Designing a minibinder against a DUF2442 domain-containing protein

The target was a DUF2442 domain-containing protein from Desulfovibrionaceae.

Target sequence: MPRYHLRFLKGPNYTLRLAQEATVEAPSFAEALAPFTNWPITEAYDHATATAWNPGTCMYYQEMWEAALLPDEDGDDTATESKA

Starting binder sequence: MSEVERELRELREQLRYFRFFVTHMLNEAGVRPERVTAEAEVEEDGVAFIITVTAPNGRWVVEKEGRLRRGSDKKEEVMEEILNRLIAEAKRLQ

Predicted structure:
């Protein structure tokens, strides 16, 4: 099951700040983001990230979710803690 | 890591997120870029950067340069100018 690092970014006047984050397992960007937002999703050209922008986003105020596909954890049986 | 280095790293990260905003605003303006990148050099009191917008199949490329200083009231002005210039030039080239 793919893993995604989600970030909620918001801020005025082109200055985005991290307001919330999570790590989830999901089969796709869309499924990863579904619990957090219903905003339209745009997948990056390289398929490594996707963004979902509040439709009300403008030059003066921006809100968006970013989802980044995490690498597979091949052979990571030695991990004792998964906290960020 | 010094506090200055941390603040410059954060500014560089904000610039990275700015490219997502540029992409969003280009899409809203009807310009469908294939790629938007931001390259930055960390300086003592800020970052110098280039935003590059590439058309599908590389039919045109637009680059604009800017600087962001730590704590400057002019950050909004610089980013708005860069954004407006990118949109205007990209629309002209389509």
């Amino acid at each position: 099951m793919p893993r995604y690092h989600l970030r909620f970014l918001k801020g005025p006047n082109y200055t985005l700040r991290l307001a919330q984050e999570a790590t989830v397992e999901a089969p796709s960007f869309a499924e990863a983001l579904a619990p957090f937002t219903n905003w339209p999703i745009t997948e990056a050209y390289d398929h490594a990230t996707a963004t979902a922008w509040n439709p009300g986003t403008c030059m003066y105020y921006q809100e968006m979710w970013e989802a980044a596909l995490l690498p597979d954890e091949d052979g990571d049986d030695t991990a004792t803690e998964s906290k960020a | 890591m010094s506090e200055v280095e941390r603040e410059l790293r954060e500014l560089r990260e904000q610039l990275r997120y700015f490219r997502f905003f540029v992409t969003h605003m280009l899409n809203e303006a009807g310009v469908r870029p294939e790629r938007v990148t931001a390259e930055a050099e960390v300086e003592e009191d800020g970052v110098a950067f280039i935003i590059t917008v590439t058309a599908p199949n590389g039919r045109w490329v637009v680059e604009k340069e800017g600087r962001l200083r730590r704590g400057s009231d002019k950050k909004e002005e610089v980013m708005e100018e860069i954004l407006n210039r990118l949109i205007a030039e990209a629309k002209r080239l389509q």

All structures and outcomes here came from computed predictions, not from measurements.

The first candidate changed His24 to Ile in the binder's first helix. By the model's reckoning, it was a weaker binder than the starting design, which served as the baseline. His24 had rested against the target's Trp53, and with isoleucine the binder could not be placed with confidence. A branched aliphatic group may have been a poor substitute for the flat, polar ring.

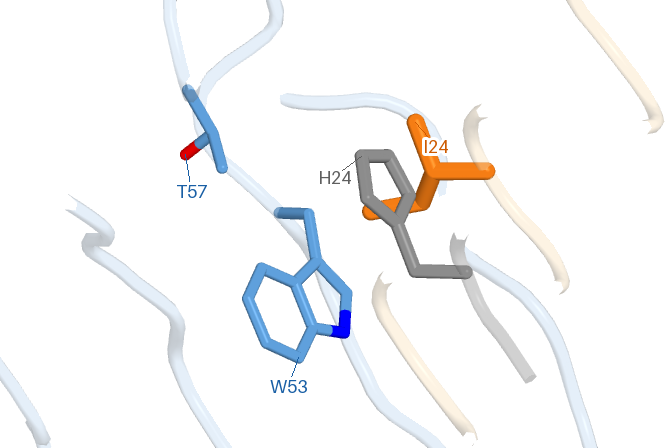
His24 to Ile near Trp53 and Thr57, with the old side chain in gray, the new one in orange and target residues in blue. Each close-up shows one of several predicted models, with close polar atoms joined by dashes; the text counts only contacts that most of the models share.

When His24 to Ser was introduced instead, predicted binding was weakened. Again no reliable binding arrangement emerged. Serine is polar but much shorter than histidine, so polarity alone apparently could not replace the ring beside the target's Trp53.

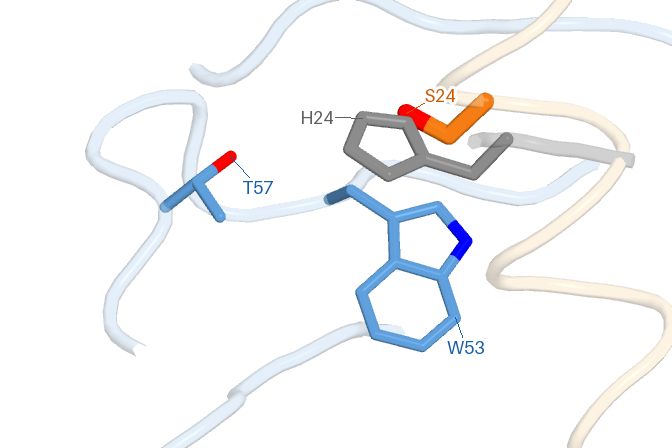
His24 to Ser, with the target's Trp53 and Thr57.

Introducing Tyr17 to Asp, Phe21 to Tyr and Glu76 to Lys was predicted to lower binding. In the first helix, Tyr17 had hydrogen-bonded to the target's Arg7 and leaned on its Leu9 and Leu16, while Phe21 sat in a target patch including Tyr14 and Trp53. Glu76, in the second helix, had touched the target's Asn13. The new complex was uncertain, and no single mutation could be blamed.

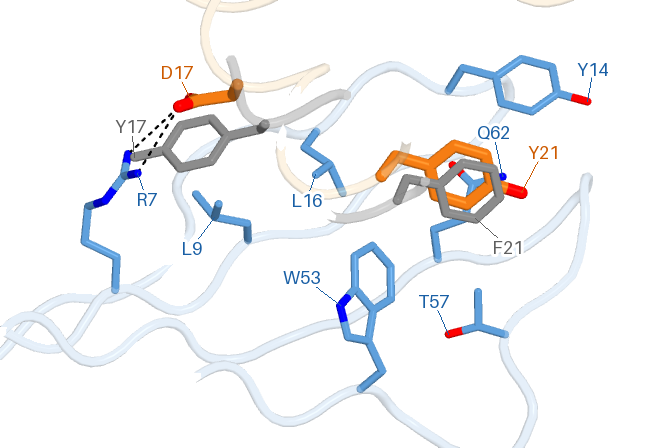
Phe21 to Tyr and Tyr17 to Asp, with target residues including Arg7, Leu9, Tyr14 and Trp53.

With Phe20 to Val, Leu83 to Tyr and Asn84 to Glu swapped in, the design ended up a weaker predicted binder. Phe20, in the first helix, had met the target's Thr51. In the second, Leu83 had lain against the target's Tyr14, and Asn84 had grazed its Met59. The model settled on no trustworthy placement, leaving the new contacts unknown.

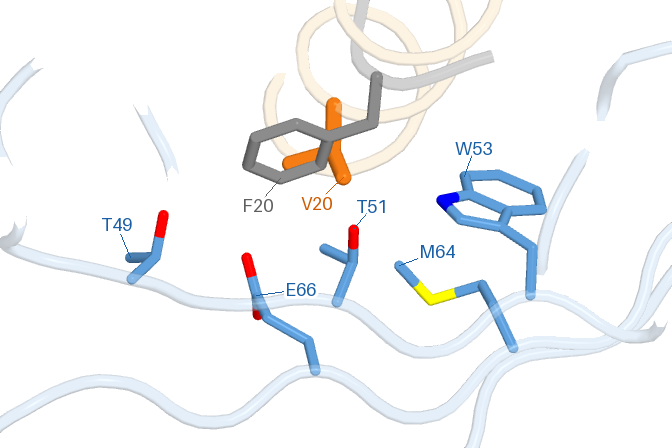
Phe20 to Val, with the target's Thr49, Thr51, Trp53, Met64 and Glu66.

As far as predicted binding went, combining Glu13 to Asp, Tyr17 to Gln and Met25 to Ser in the first helix was detrimental. Glu13 had lacked a steady partner, and Met25 had only brushed the target's Met59. That made the loss of the Tyr17 ring a plausible cause, although it was not tested alone and the candidate gave no dependable complex.

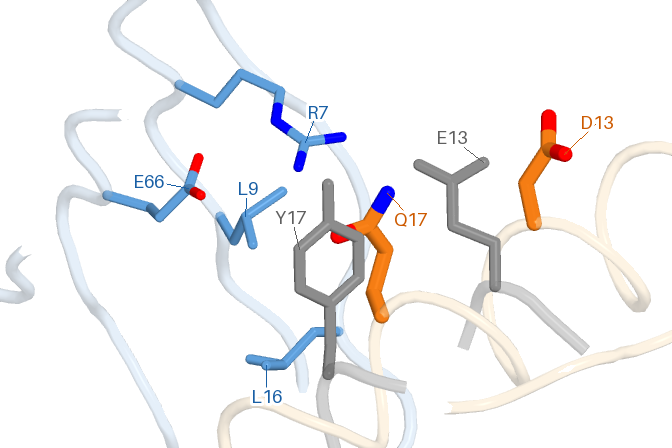
Tyr17 to Gln and Glu13 to Asp, with the target's Arg7, Leu9, Leu16 and Glu66.

For Tyr17 to His, Phe18 to Leu and Glu80 to Met, there was reason to expect weaker binding. Phe18 and Glu80 had both pressed against the target's Tyr14, one from each helix. Disturbing them along with Tyr17 may have removed too much packing, but the binder's position was too uncertain to tell.

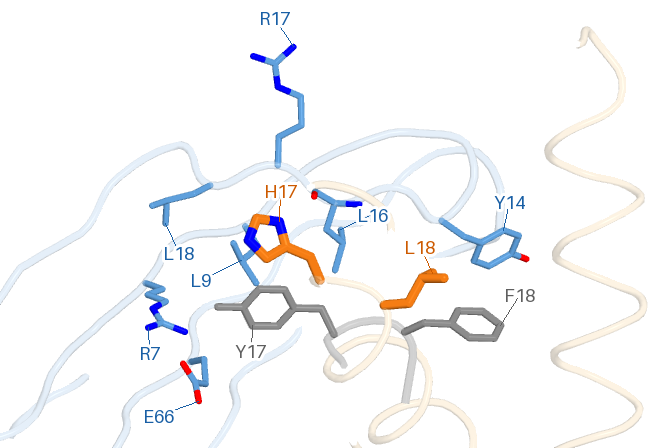
Tyr17 to His and Phe18 to Leu, with target residues including Arg7, Leu9, Tyr14 and Leu16.

The candidate carrying Gln14 to Ser, Glu34 to Asp and Glu76 to Ile was, by the model's reckoning, weaker than the baseline. Gln14, in the first helix, had skimmed the target's Thr15 and Leu16. Glu34, on the first strand, had met the target's Tyr45, and Glu76 its Asn13. Without a convincing new complex, the contacts did not explain the decline.

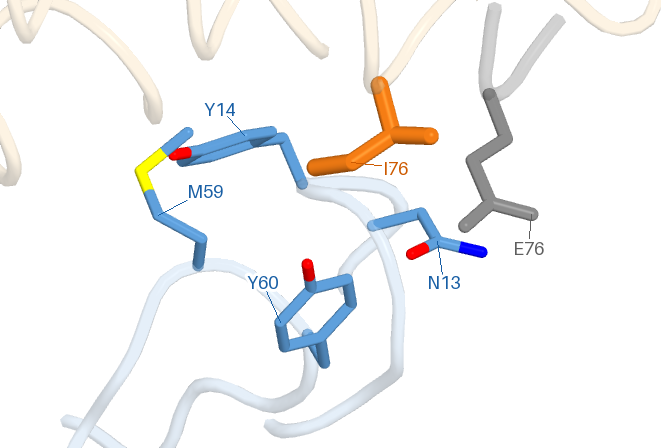
Glu76 to Ile, with the target's Asn13, Tyr14, Met59 and Tyr60.

When Glu34 to Lys, Lys75 to Met and Glu80 to Leu were introduced, computed binding was weakened, so the starting design remained the baseline. Lys75, in the second helix, had made no lasting contact, whereas Glu34 had touched the target's Tyr45 and Glu80 its Tyr14 and Met59. Every mutation altered a charge, but no firm placement emerged to show which mattered.

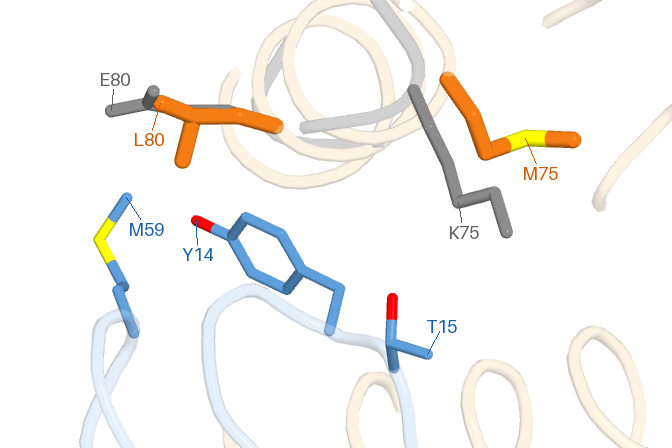
Glu80 to Leu and Lys75 to Met, overlaid on the baseline's pose, with the target's Tyr14, Thr15 and Met59.

Introducing Phe20 to Leu alone was predicted to raise binding greatly, and this candidate became the baseline. Where phenylalanine had rested on the target's Thr51, leucine only lightly touched its Thr51, Trp53, Met64 and Glu66, and the binder shifted. Binder Gln14 gained a hydrogen bond to the backbone of the target's Asn13 and packing against its Tyr14, while binder Tyr17 reached the target's Met64. In exchange, Phe21 left the target's Cys58 and Gln62, and Glu80 left its Tyr14. The benefit probably came from letting the helix settle differently, since leucine itself made so little contact.

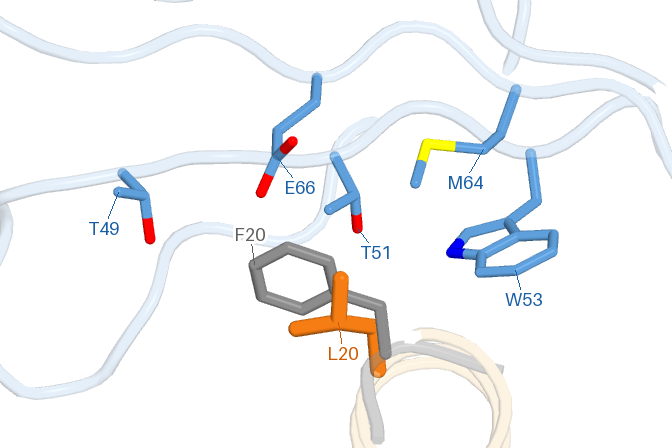
Phe20 to Leu, with the target's Thr49, Thr51, Trp53, Met64 and Glu66.

With His24 to Asp swapped into this baseline, the design ended up a far weaker predicted binder. Here His24 had hydrogen-bonded to the target's Thr42 as well as lying against its Trp53. With aspartate, the model found no assured fit. Like isoleucine and serine, it presumably could not supply both a flat packing surface and a suitably placed polar group.

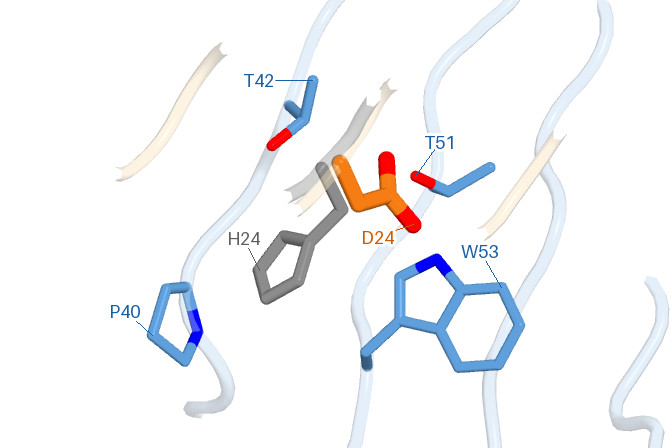
His24 to Asp, overlaid on the baseline's pose, with the target's Pro40, Thr42, Thr51 and Trp53.

For modelled binding, Arg16 to Tyr in the first helix was strongly detrimental. Arg16 had sat near the target's Arg7, an apparently unfavorable pairing of positive charges, and tyrosine barely reached that residue. However, the Gln14 and Tyr17 contacts gained with Leu20 disappeared, and the older Phe21 and Glu80 contacts returned. Removing the repulsion seemed to come at the cost of the better arrangement.

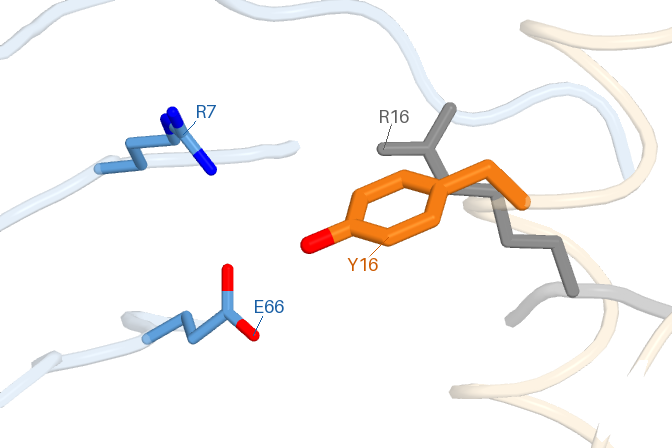
Arg16 to Tyr, with the target's Arg7 and Glu66.

With Gln14 to Asn, Leu20 to Trp and His24 to Arg, there was reason to expect much weaker binding. Trp20 packed against the target's Thr49, Thr51, Met64 and Glu66 and hydrogen-bonded to Glu66, which also formed a salt bridge with binder Arg19 as the binder moved. Yet Asn14 traded the target's Asn13 and Tyr14 for its Thr15, and Arg24 stayed on the target's Trp53 but lost the bond to Thr42. The attractive new contacts apparently did not repay those given up.

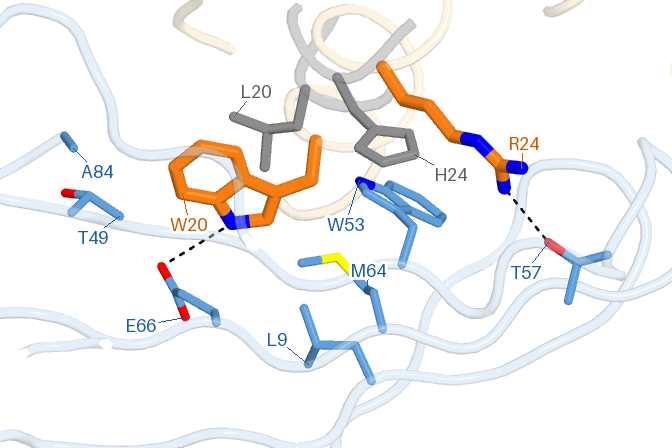
Leu20 to Trp and His24 to Arg, with target residues including Thr49, Trp53, Met64 and Glu66.

By the model's reckoning, the candidate with Glu13 to Arg, Arg19 to Lys and Thr23 to Glu, all in the first helix, was a stronger binder, and it became the baseline. Position 13 still only grazed the target's Tyr14, and position 19 still had no steady partner. Glu23 extended a faint contact with the target's Thr42 to its Ala44 and Tyr45. Elsewhere, binder Arg32 gained a hydrogen bond to the backbone of the target's Ala44, while Tyr17 left the target's Met64. These modest changes did not single out a cause.

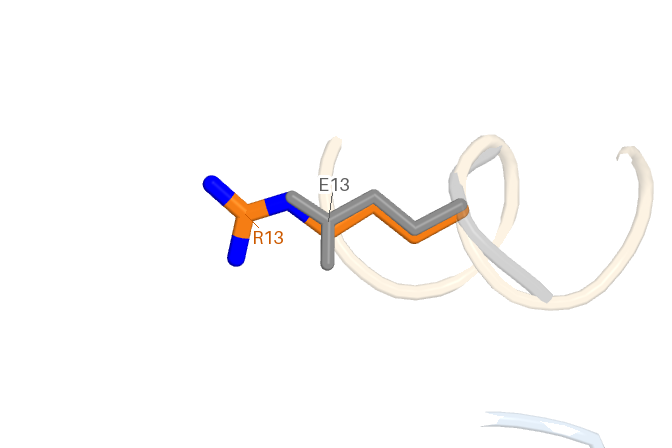
Glu13 to Arg, with no target residue near enough to be drawn.

When Asn27 to Met, Glu34 to Gly and Glu80 to Leu were introduced, predicted binding was weakened. Met27, in the first helix, kept the contact with the target's Thr42, and Leu80 kept that with its Met59. Gly34 scarcely touched the target's Tyr45, and binder Arg32 lost its bond to the target's Ala44, although Tyr17 regained the target's Met64. Glycine, flexible and without a side chain, may have loosened this edge of the interface.

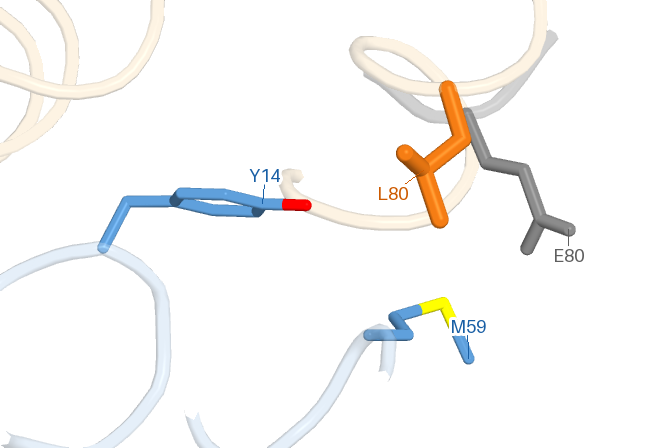
Glu80 to Leu, with the target's Tyr14 and Met59.

Introducing Arg32 to His, in a binder loop, was predicted to leave binding essentially intact, and the baseline kept arginine. Arg32 had hydrogen-bonded to the backbone of the target's Glu43 and Ala44 and rested on its Tyr45, whereas histidine made no steady contact. Those interactions apparently contributed less than their appearance suggested.

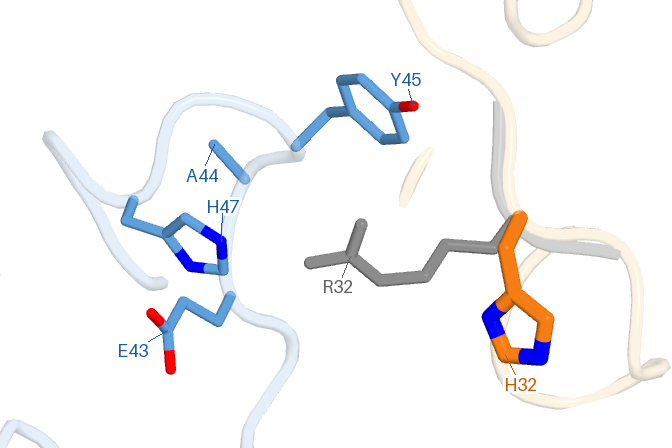
Arg32 to His, with the target's Glu43, Ala44, Tyr45 and His47.

With Glu76 to Val swapped in, the design ended up a stronger predicted binder, and the mutation was carried forward. Valine kept glutamate's contacts with the target's Asn13 and Met59 and added its Tyr60. The neighboring binder residue, Glu77, also began to pack against Tyr60 and hydrogen-bond to it. A compact nonpolar group probably suited this methionine and aromatic ring better than a charge did. The similar isoleucine had appeared in a weaker candidate, but with other mutations and on an earlier baseline.

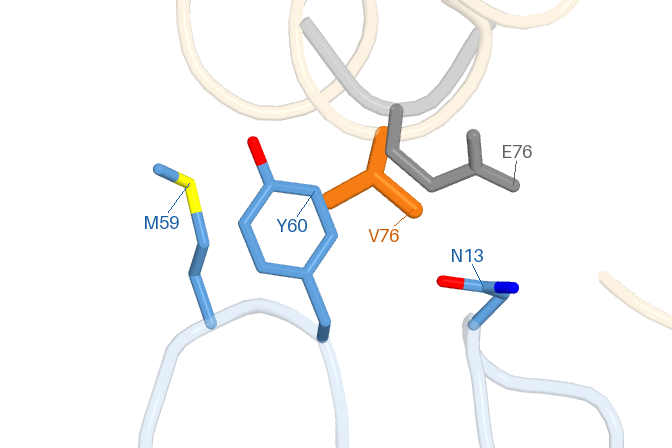
Glu76 to Val, with the target's Asn13, Met59 and Tyr60.

As far as computed binding went, Phe18 to Met, Leu20 to Asp and Arg32 to Phe together were strongly detrimental. The binder could no longer be positioned reliably. Phe18 had supported the target's Tyr14, and Leu20 had lain near its Trp53, Met64 and Glu66, an unpromising place for a negative charge. Since the backbone bonds made by Arg32 had seemed dispensable, the helix mutations were the likelier causes.

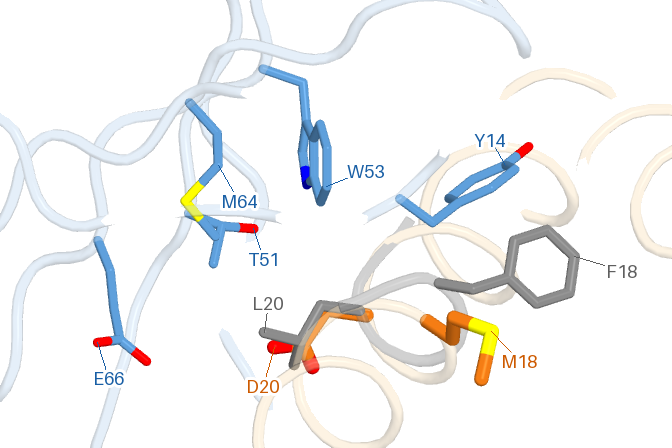
Leu20 to Asp and Phe18 to Met, with the target's Tyr14, Thr51, Trp53, Met64 and Glu66.

For Arg32 to Trp, Glu34 to Trp and Val76 to Asn, there was reason to expect much weaker binding. Neither tryptophan preserved the packing against the target's Tyr45. Asn76 hydrogen-bonded to the target's Asn13 but left its Met59 and Tyr60, and binder Glu77 also lost hold of Tyr60. New contacts from the binder's Gln14, Tyr17 and Phe21 apparently did not compensate.

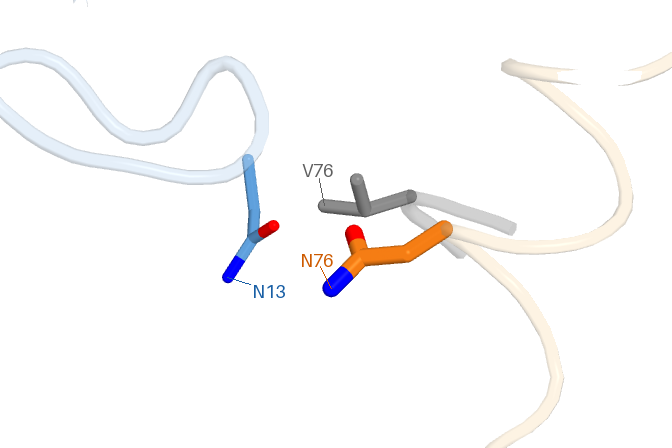
Val76 to Asn beside the target's Asn13, with the old binder overlaid on the new pose.

The best design overall carried Glu13 to Arg, Arg19 to Lys, Phe20 to Leu, Thr23 to Glu and Glu76 to Val. It had a confidently modelled interface and was predicted to bind far better than the start.

Final binder sequence: MSEVERELRELRRQLRYFKLFVEHMLNEAGVRPERVTAEAEVEEDGVAFIITVTAPNGRWVVEKEGRLRRGSDKKVEVMEEILNRLIAEAKRLQ

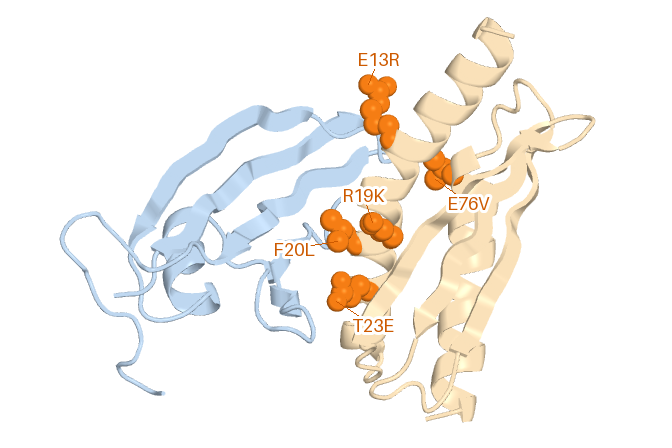
The whole final complex, with the target in pale blue, the binder in pale orange and side chains that differ from the start as orange spheres.

The predictions favored a first helix presenting aromatic side chains: Tyr17 against the target's Leu9 and Leu16, Phe18 against its Tyr14, and Phe21 against its Tyr14 and Trp53. These binder residues were only changed in combinations, so their individual importance remained an inference. Beside them, Gln14 bonded to the backbone of the target's Asn13. Single mutations gave firmer support for leucine over phenylalanine at position 20, for keeping Arg16, and for histidine at position 24, where it combined packing against the target's Pro40 and Trp53 with a hydrogen bond to its Thr42.

In the second helix, the predictions favored compact, nonpolar Val76 by the target's Met59 and Tyr60, with Glu77, Met79 and Glu80 meeting the target's Tyr60, Tyr14 and Met59, respectively. Binder Glu34 and the more replaceable Arg32 covered the target's Tyr45. The predictions argued against isoleucine, serine or aspartate at position 24 and tyrosine at 16. They also disfavored combinations that replaced the aromatic residues or Glu34, or that put valine, tryptophan or aspartate at position 20.